Mutations in a nanobody designed against MepB

The target is the MepB protein from Priestia.

Target sequence: MFNKQGQYIRFRVAKTTPNKVGQFVSFWEKDGAHKNQAFSYGKATDLLVINTFTSTNRFEQFIFLKEVLLKQKNLKTATTKGKMAIRVYPIWDKPTSKQAIETQKWQLEYFVEINDANNLPRPKLLKLYS

Starting nanobody, numbered sequentially rather than by an antibody scheme: DVQLVESGGGSVQAGGSLRLSCAASGKSVIILAVGWFRQAPGKEREGVAAGLTLIDITYYADSVKGRFTVSLDNAENTVYLQMNSLKPEDTALYYCAASPPVSIDIFRPDEYDYWGQGTQVTVSS

The two are predicted to dock like this:
């Protein structure tokens, strides 16, 4: 089982990019020919958690189930190529394109703010992590 | 920075139990995950169990599943590893480790930032 460590949960940190709304995460692997590809469904962890930092003292998570990433076509399958990166849109970002607005809409179902360790949003956290 | 101190190690007979503690002190760094790792002589350090700090979700290596339990006490800033039905192959130096919210895979020791000094567990036949 240790050769499968990290199969349960994977954490990533998103980065802001100049002149673009949202935050960027690289999310790819090497295939058998040593070329970059999207993570396959079979190698994806049960959860992908993307951390964003709004400031030095504000911290947020997008907690994505493997099945959500599959439905949104982020993961490679026999019939889809997946995506090698994910752009996430925290609640304060104001995307203007139709595609980005729709992306933010579904992502926010999996979004939590961790602004106070003494006042965590425990019901939503439990729902998403379980 | 965060300081981690393990305690509760010792010697027991096979079939016995031990409870390890990992007390955290220090300040201002958000910790996402705490992992328990072990290293037997001549072997690589390996992940044993891990817990998330935001919620009570835990992960276990197959070799310890059903025998070991991680629990967190947020009021005491302490993580416990309850080890039951101990076997001689569980003999190792046990470490706790902690990670801030960075990019990690939960059982990869090289991705954890903070480490305790270790506590010895010895299980005799």
């Amino acid at each position: 089982m240790f050769n499968k460590q990290g199969q349960y949960i994977r954490f990533r940190v998103a980065k802001t990019t100049p002149n673009k709304v949202g935050q960027f995460v690289s999310f790819w692997e090497k295939d058998g020919a040593h070329k970059n590809q999207a993570f396959s469904y079979g190698k994806a962890t049960d959860l992908l958690v993307i951390n964003t930092f709004t400031s030095t003292n504000r911290f947020e998570q997008f907690i994505f189930l493997k099945e959500v990433l599959l439905k949104q076509k982020n993961l490679k399958t026999a019939t889809t190529k997946g995506k090698m990166a994910i752009r996430v849109y925290p609640i304060w970002d104001k995307p203007t394109s139709k595609q980005a607005i729709e992306t933010q809409k579904w992502q926010l179902e999996y979004f939590v703010e961790i602004n106070d360790a003494n006042n965590l949003p425990r019901p939503k956290l439990l729902k998403l992590y379980s | 920075d965060v300081q981690l101190v393990e305690s509760g190690g010792g010697s027991v007979q096979a079939g016995g139990s031990l409870r390890l503690s990992c007390a955290a002190s220090g300040k201002s760094v958000i910790i996402l995950a705490v992992g328990w790792f072990r290293q037997a002589p001549g072997k690589e350090r390996e992940g044993v169990a891990a817990g998330l700090t935001l919620i009570d979700i835990t992960y276990y290596a197959d070799s310890v599943k059903g025998r070991f339990t991680v629990s967190l006490d947020n009021a005491e800033n302490t993580v416990y590893l309850q080890m039951n039905s101990l076997k001689p192959e569980d003999t190792a130096l046990y470490y706790c480790a902690a990670s801030p919210p960075v990019s990690i895979d939960i059982f990869r020791p090289d991705e954890y930032d903070y480490w305790g000094q270790g506590t010895q567990v010895t299980v005799s036949s």

However plausible, the structures and binding effects described here are computed, not measured.

1. Does changing the binder's serine 99 to threonine impair binding? Result: Yes, predicted binding is impaired. Ser99, in CDR3, has no steady contact with the target, yet the mutant cannot be placed on MepB with confidence. The extra methyl group may disturb the loop's shape. The starting design remains the reference, the best so far, from which each mutant is made and against which it is judged.

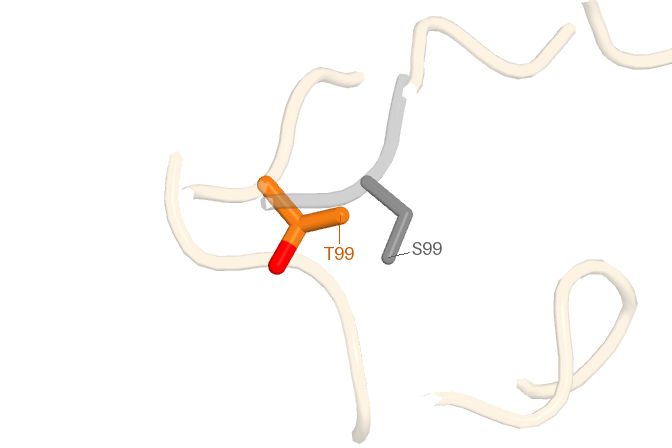
Serine 99 to threonine, with the old side chain gray and the new one orange; target residues, otherwise blue, are too distant to appear. Throughout, dashed lines are the polar contacts of just the one model drawn; some don't hold up in repeat predictions, and the text doesn't count them.

2. Does changing isoleucine 104 to phenylalanine loosen the binder's hold? Result: No, the predicted hold becomes far firmer. Both versions of this CDR3 residue pack against target Phe11 and share a backbone hydrogen bond with it, but an aromatic ring plausibly fits there better. The backbone of binder Tyr60 also gains a hydrogen bond to target Tyr8. This mutant becomes the reference.

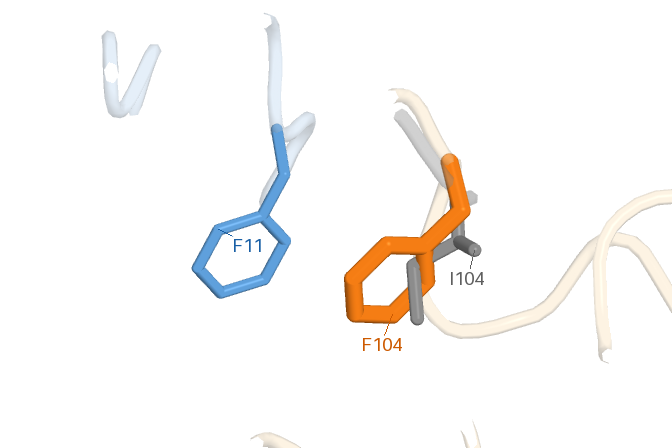
Isoleucine 104 to phenylalanine, beside target Phe11.

3. Would the binder hold more firmly after a change of serine 103 to aspartate? Result: Yes, it is predicted to. Like serine, this CDR3 aspartate lies against target Arg12 and hydrogen-bonds to the backbone of target Val13. Its negative charge may suit the arginine, although no salt bridge appears. Binder Leu32 also gains contact with target Phe59. The reference now carries both Asp103 and Phe104.

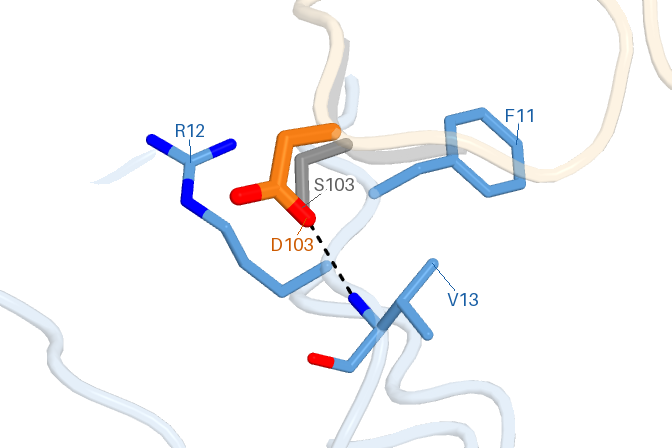
Serine 103 to aspartate, with target Phe11, Arg12 and Val13.

4. Would changing phenylalanine 107 to tyrosine make a stronger or weaker binder? Result: Weaker, by prediction. In CDR3, Phe107 rests on target Gly6 and Tyr8, whereas tyrosine keeps only Tyr8. Binder Lys65 loses its hydrogen bond to target Tyr8, and binder Leu52 trades target Phe11 for Ile9. The added hydroxyl may be hard to accommodate.

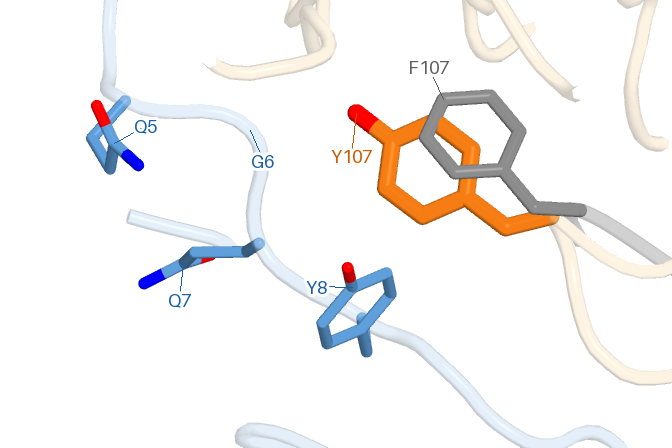
Phenylalanine 107 to tyrosine, with target Gln5, Gly6, Gln7 and Tyr8.

5. Consider aspartate 103 to tyrosine. Does it raise, lower or preserve binding? Result: It lowers predicted binding sharply. Aspartate engages target Arg12 and Val13, while the mutant has no reliable bound arrangement. The ring is probably too bulky for a site that accepts serine and aspartate.

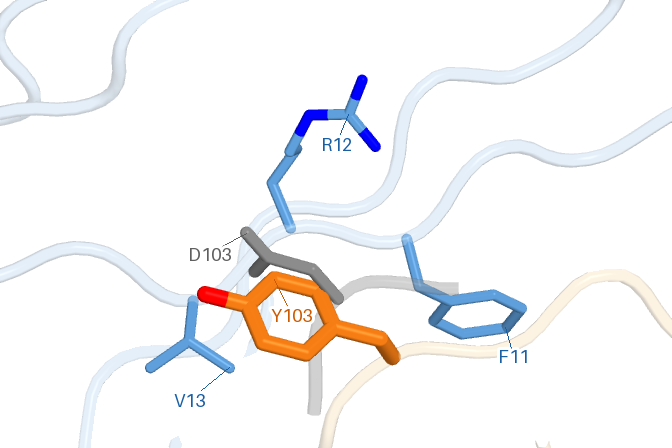
Aspartate 103 to tyrosine, with target Phe11, Arg12 and Val13.

6. Does changing proline 101 to serine impair binding? Result: Yes, predicted binding is severely impaired. Pro101, in CDR3, sits against target Phe53, and without it the binder's placement becomes uncertain. Serine likely sacrifices both a nonpolar contact and the stiffness proline gives the loop.

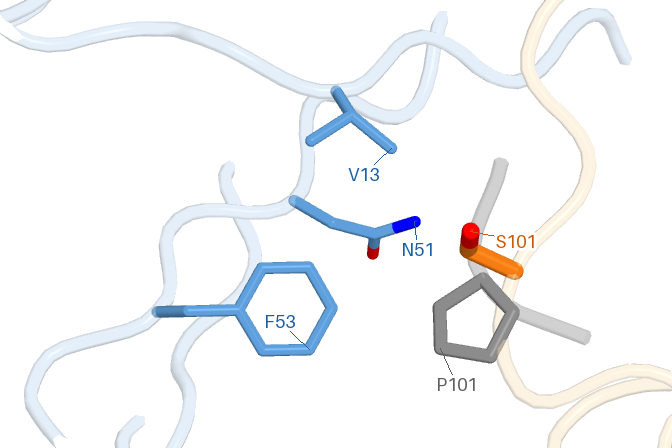
Proline 101 to serine, with target Val13, Asn51 and Phe53.

7. Does changing phenylalanine 104 to valine reduce the binder's hold? Result: Yes, the computed hold is greatly reduced. Valine keeps the backbone hydrogen bond and the packing with target Phe11, so the contacts alone do not explain the drop. Like isoleucine, it may cover the target's ring less well than phenylalanine does.

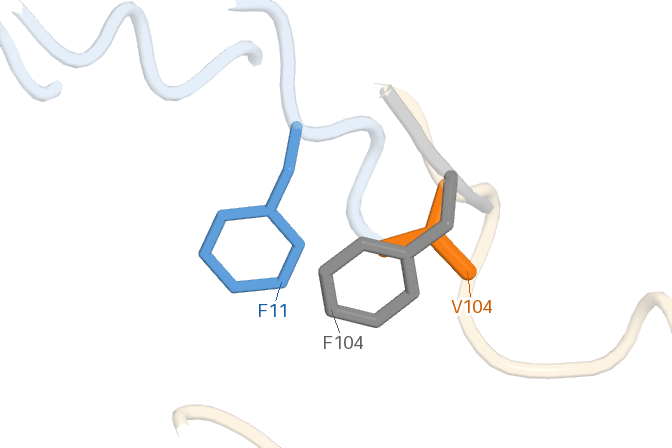
Phenylalanine 104 to valine, beside target Phe11.

8. Would changing isoleucine 57 to leucine give a firmer hold? Result: No, the predicted hold is about the same. Either isomer in this CDR2 position meets target Tyr129, suggesting that the exact branching matters little. Binder Leu52 switches from target Phe11 to Ile9 at no evident cost. The reference keeps Ile57.

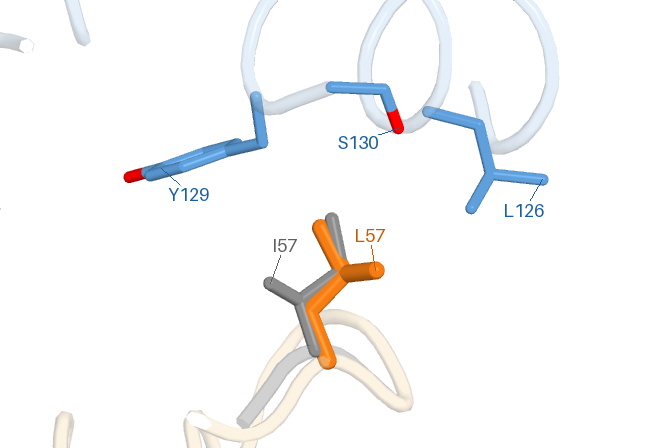
Isoleucine 57 to leucine, with target Leu126, Tyr129 and Ser130.

9. Is the binder stronger or weaker after changing phenylalanine 107 to leucine? Result: It is predicted to be weaker. Packing against target Gly6 and Tyr8 gives way to a glancing touch on Gln5 and Gly6. Leucine is also hydrophobic, but it seems to fit this surface poorly, and no new contact elsewhere compensates.

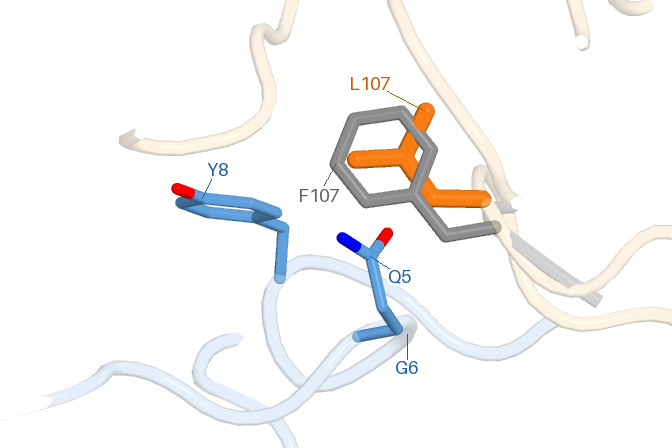
Phenylalanine 107 to leucine, with target Gln5, Gly6 and Tyr8.

10. Consider leucine 32 to isoleucine. Does binding rise, fall or stay level? Result: Modelled binding stays about level. This CDR1 residue loses target Phe59 but still presses against target Phe11, which suggests that its contact with Phe59 is dispensable. The reference keeps Leu32.

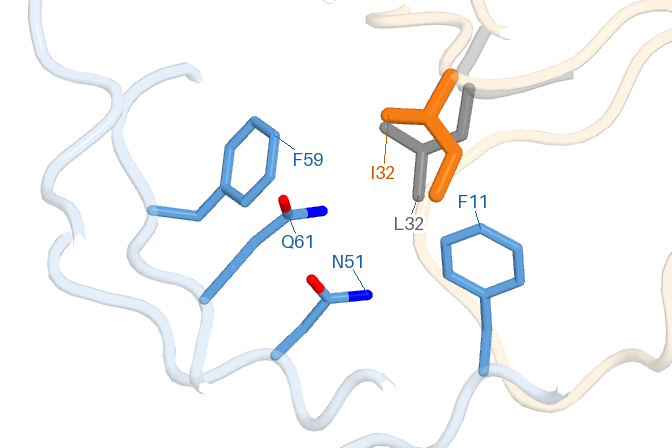
Leucine 32 to isoleucine, with target Phe11, Asn51, Phe59 and Gln61.

11. Does changing phenylalanine 107 to glycine impair binding? Result: No, predicted binding is essentially intact. Glycine gives up target Gly6 and Tyr8 and only grazes Phe2 and Asn3. Binder Lys65 and Leu52 change contacts as in the Tyr107 mutant, so those changes alone cannot explain that mutant's decline. Here, binder Ala50 gains packing with target Phe2, and binder Ile55 with target Arg122, perhaps offsetting the missing ring. The reference keeps Phe107.

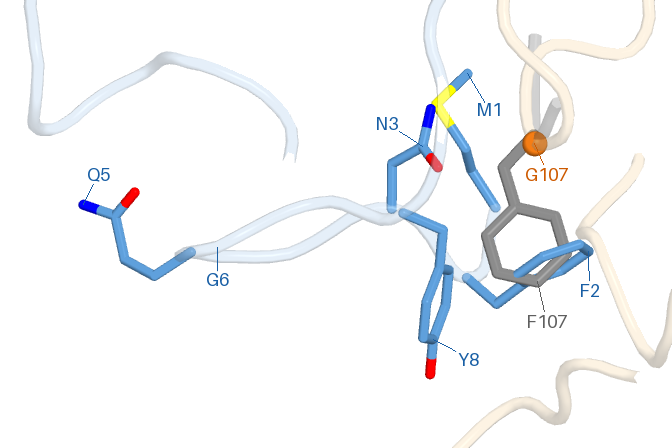
Phenylalanine 107 to glycine, with target residues including Phe2, Asn3, Gly6 and Tyr8.

12. Does changing phenylalanine 104 to tyrosine weaken the hold on MepB? Result: Yes, the predicted hold is far weaker. The residue's contacts with target Phe11 persist, and binder Leu52 gains target Ile9, but binder Tyr59, Tyr60 and Lys65 all lose target Tyr8. Making room for the hydroxyl may strain that part of the interface.

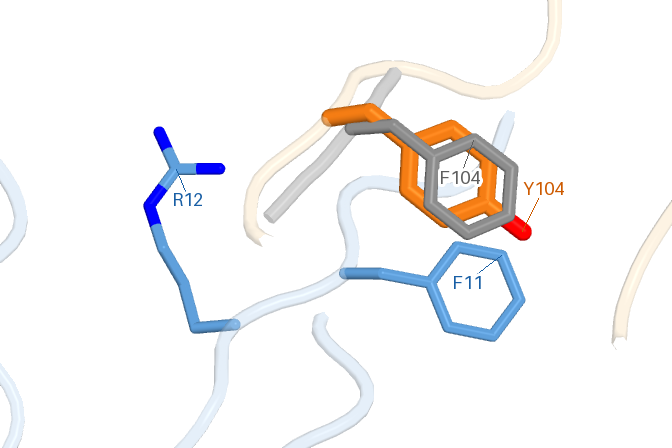
Phenylalanine 104 to tyrosine, with target Phe11 and Arg12.

13. Would the binder grip more firmly after changing leucine 54 to tryptophan? Result: No, far less firmly in the prediction. Leu54, in CDR2, nestles among target Phe59, Ile114 and Leu120. Tryptophan keeps Ile114 but otherwise meets target Phe11, Gln61 and Tyr129. The binder shifts, its Leu32 leaving target Phe11 and its Tyr59 and Tyr60 leaving target Tyr8. The indole appears too large for this hydrophobic patch.

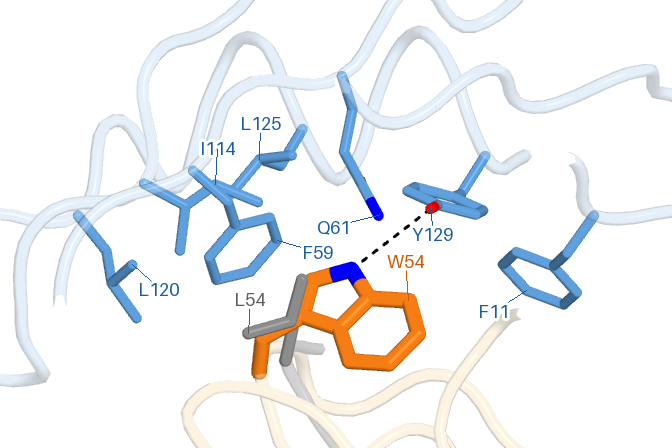
Leucine 54 to tryptophan, with target residues including Phe11, Phe59, Ile114 and Leu120.

14. Would changing aspartate 105 to threonine strengthen or weaken the binder? Result: Neither, as computed binding is comparable. Asp105, in CDR3, forms salt bridges with target Arg10 and Arg12, while threonine merely brushes target Ile9, Arg10 and Thr45. Binder Ile106 trades target Ile9 for Tyr8, binder Ile55 gains target Arg122, and binder Leu52 loses target Phe11. Binder Arg108 also nears the like-charged target Arg10. The salt bridges seem dispensable, though the reference keeps Asp105.

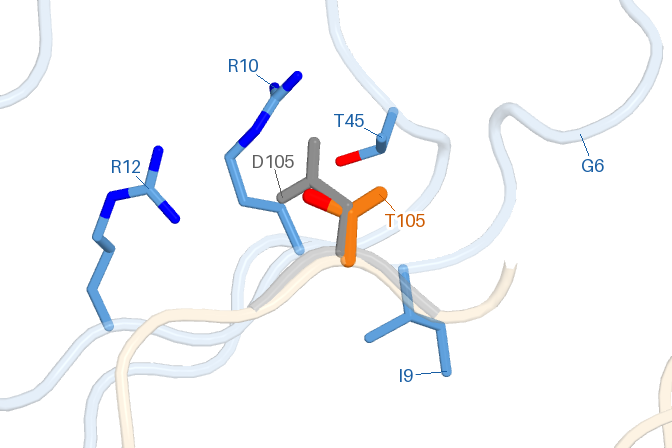
Aspartate 105 to threonine, with target residues including Ile9, Arg10, Arg12 and Thr45.

15. Consider phenylalanine 104 to tryptophan. Does it raise, lower or preserve binding? Result: It lowers predicted binding greatly. The backbone bond and packing with target Phe11 survive, but the binder moves, and its Tyr59, Tyr60 and Lys65 lose target Tyr8. As with tyrosine, a side chain larger than phenylalanine seems to fit only at the expense of other contacts.

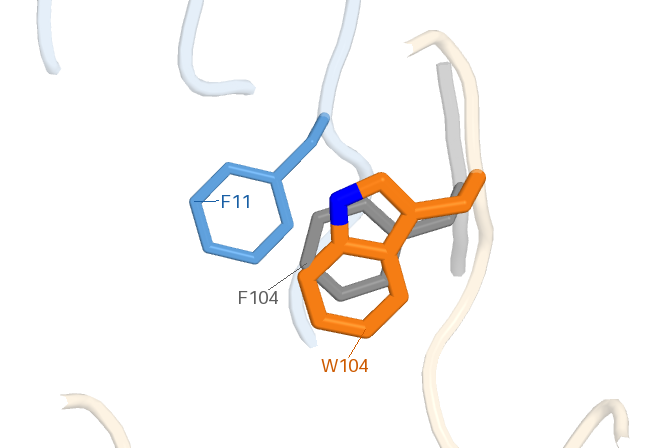
Phenylalanine 104 to tryptophan, beside target Phe11.

16. Does changing aspartate 105 to tyrosine impair binding? Result: Yes, predicted binding falls steeply. Tyrosine replaces aspartate's salt bridges with packing against target Gly6, Ile9, Arg10 and Thr45. Binder Asp103 and Glu111 form new salt bridges with target Arg12 and Arg10, respectively, but binder Arg108 approaches Arg10 and binder Lys65 loses target Tyr8. Since threonine also removes the charge and is tolerated, bulk is the likelier cause.

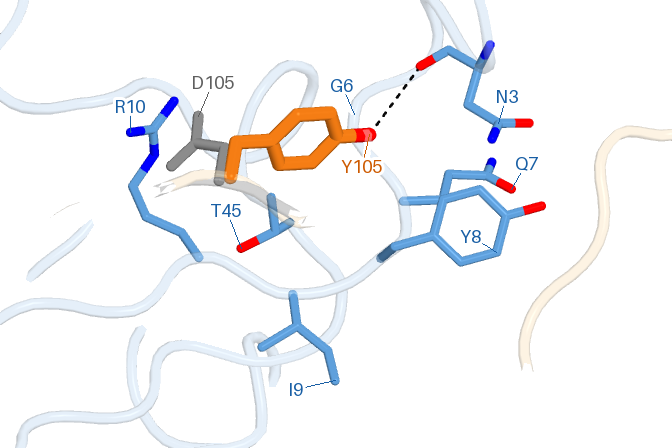
Aspartate 105 to tyrosine, with target residues including Gly6, Ile9, Arg10 and Thr45.

The best design is mutant 3, which combines isoleucine 104 to phenylalanine with serine 103 to aspartate. It is predicted to bind far better than the starting design, and its interface is modelled with confidence.

Final sequence: DVQLVESGGGSVQAGGSLRLSCAASGKSVIILAVGWFRQAPGKEREGVAAGLTLIDITYYADSVKGRFTVSLDNAENTVYLQMNSLKPEDTALYYCAASPPVDFDIFRPDEYDYWGQGTQVTVSS

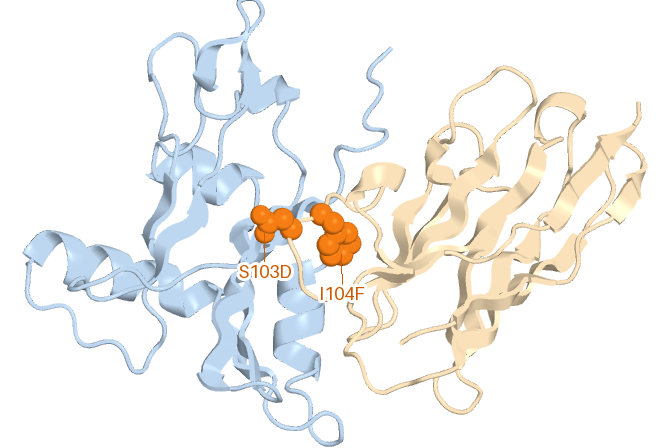
The final complex, with MepB pale blue, the binder pale orange and its changed side chains, Asp103 and Phe104, as orange spheres.

The predictions favor a CDR3 that runs along the target strand from Ile9 to Val13, with binder Phe104 and Ile106 bonded backbone to backbone with target Phe11 and Ile9. Among the residues tried, they prefer phenylalanine at 104, a small acidic side chain at 103 beside target Arg12, proline at 101 against target Phe53, and serine at 99. Position 105 accepts compact aspartate or threonine, while 107 accepts phenylalanine or glycine and fares worse with tyrosine or leucine.

Around that loop, the favored design sets the medium-sized aliphatic side chains of binder Leu32, Leu52, Leu54, Ile55 and Ile57 against a hydrophobic surface that includes target Phe11, Phe59, Ile114 and Tyr129, with isomer swaps tolerated at 32 and 57. Binder Tyr59 and Tyr60 hold target Tyr8. Above all, the predictions argue against bulky rings at 54, 103 and 105, serine in place of Pro101, and side chains either smaller or larger than phenylalanine at 104.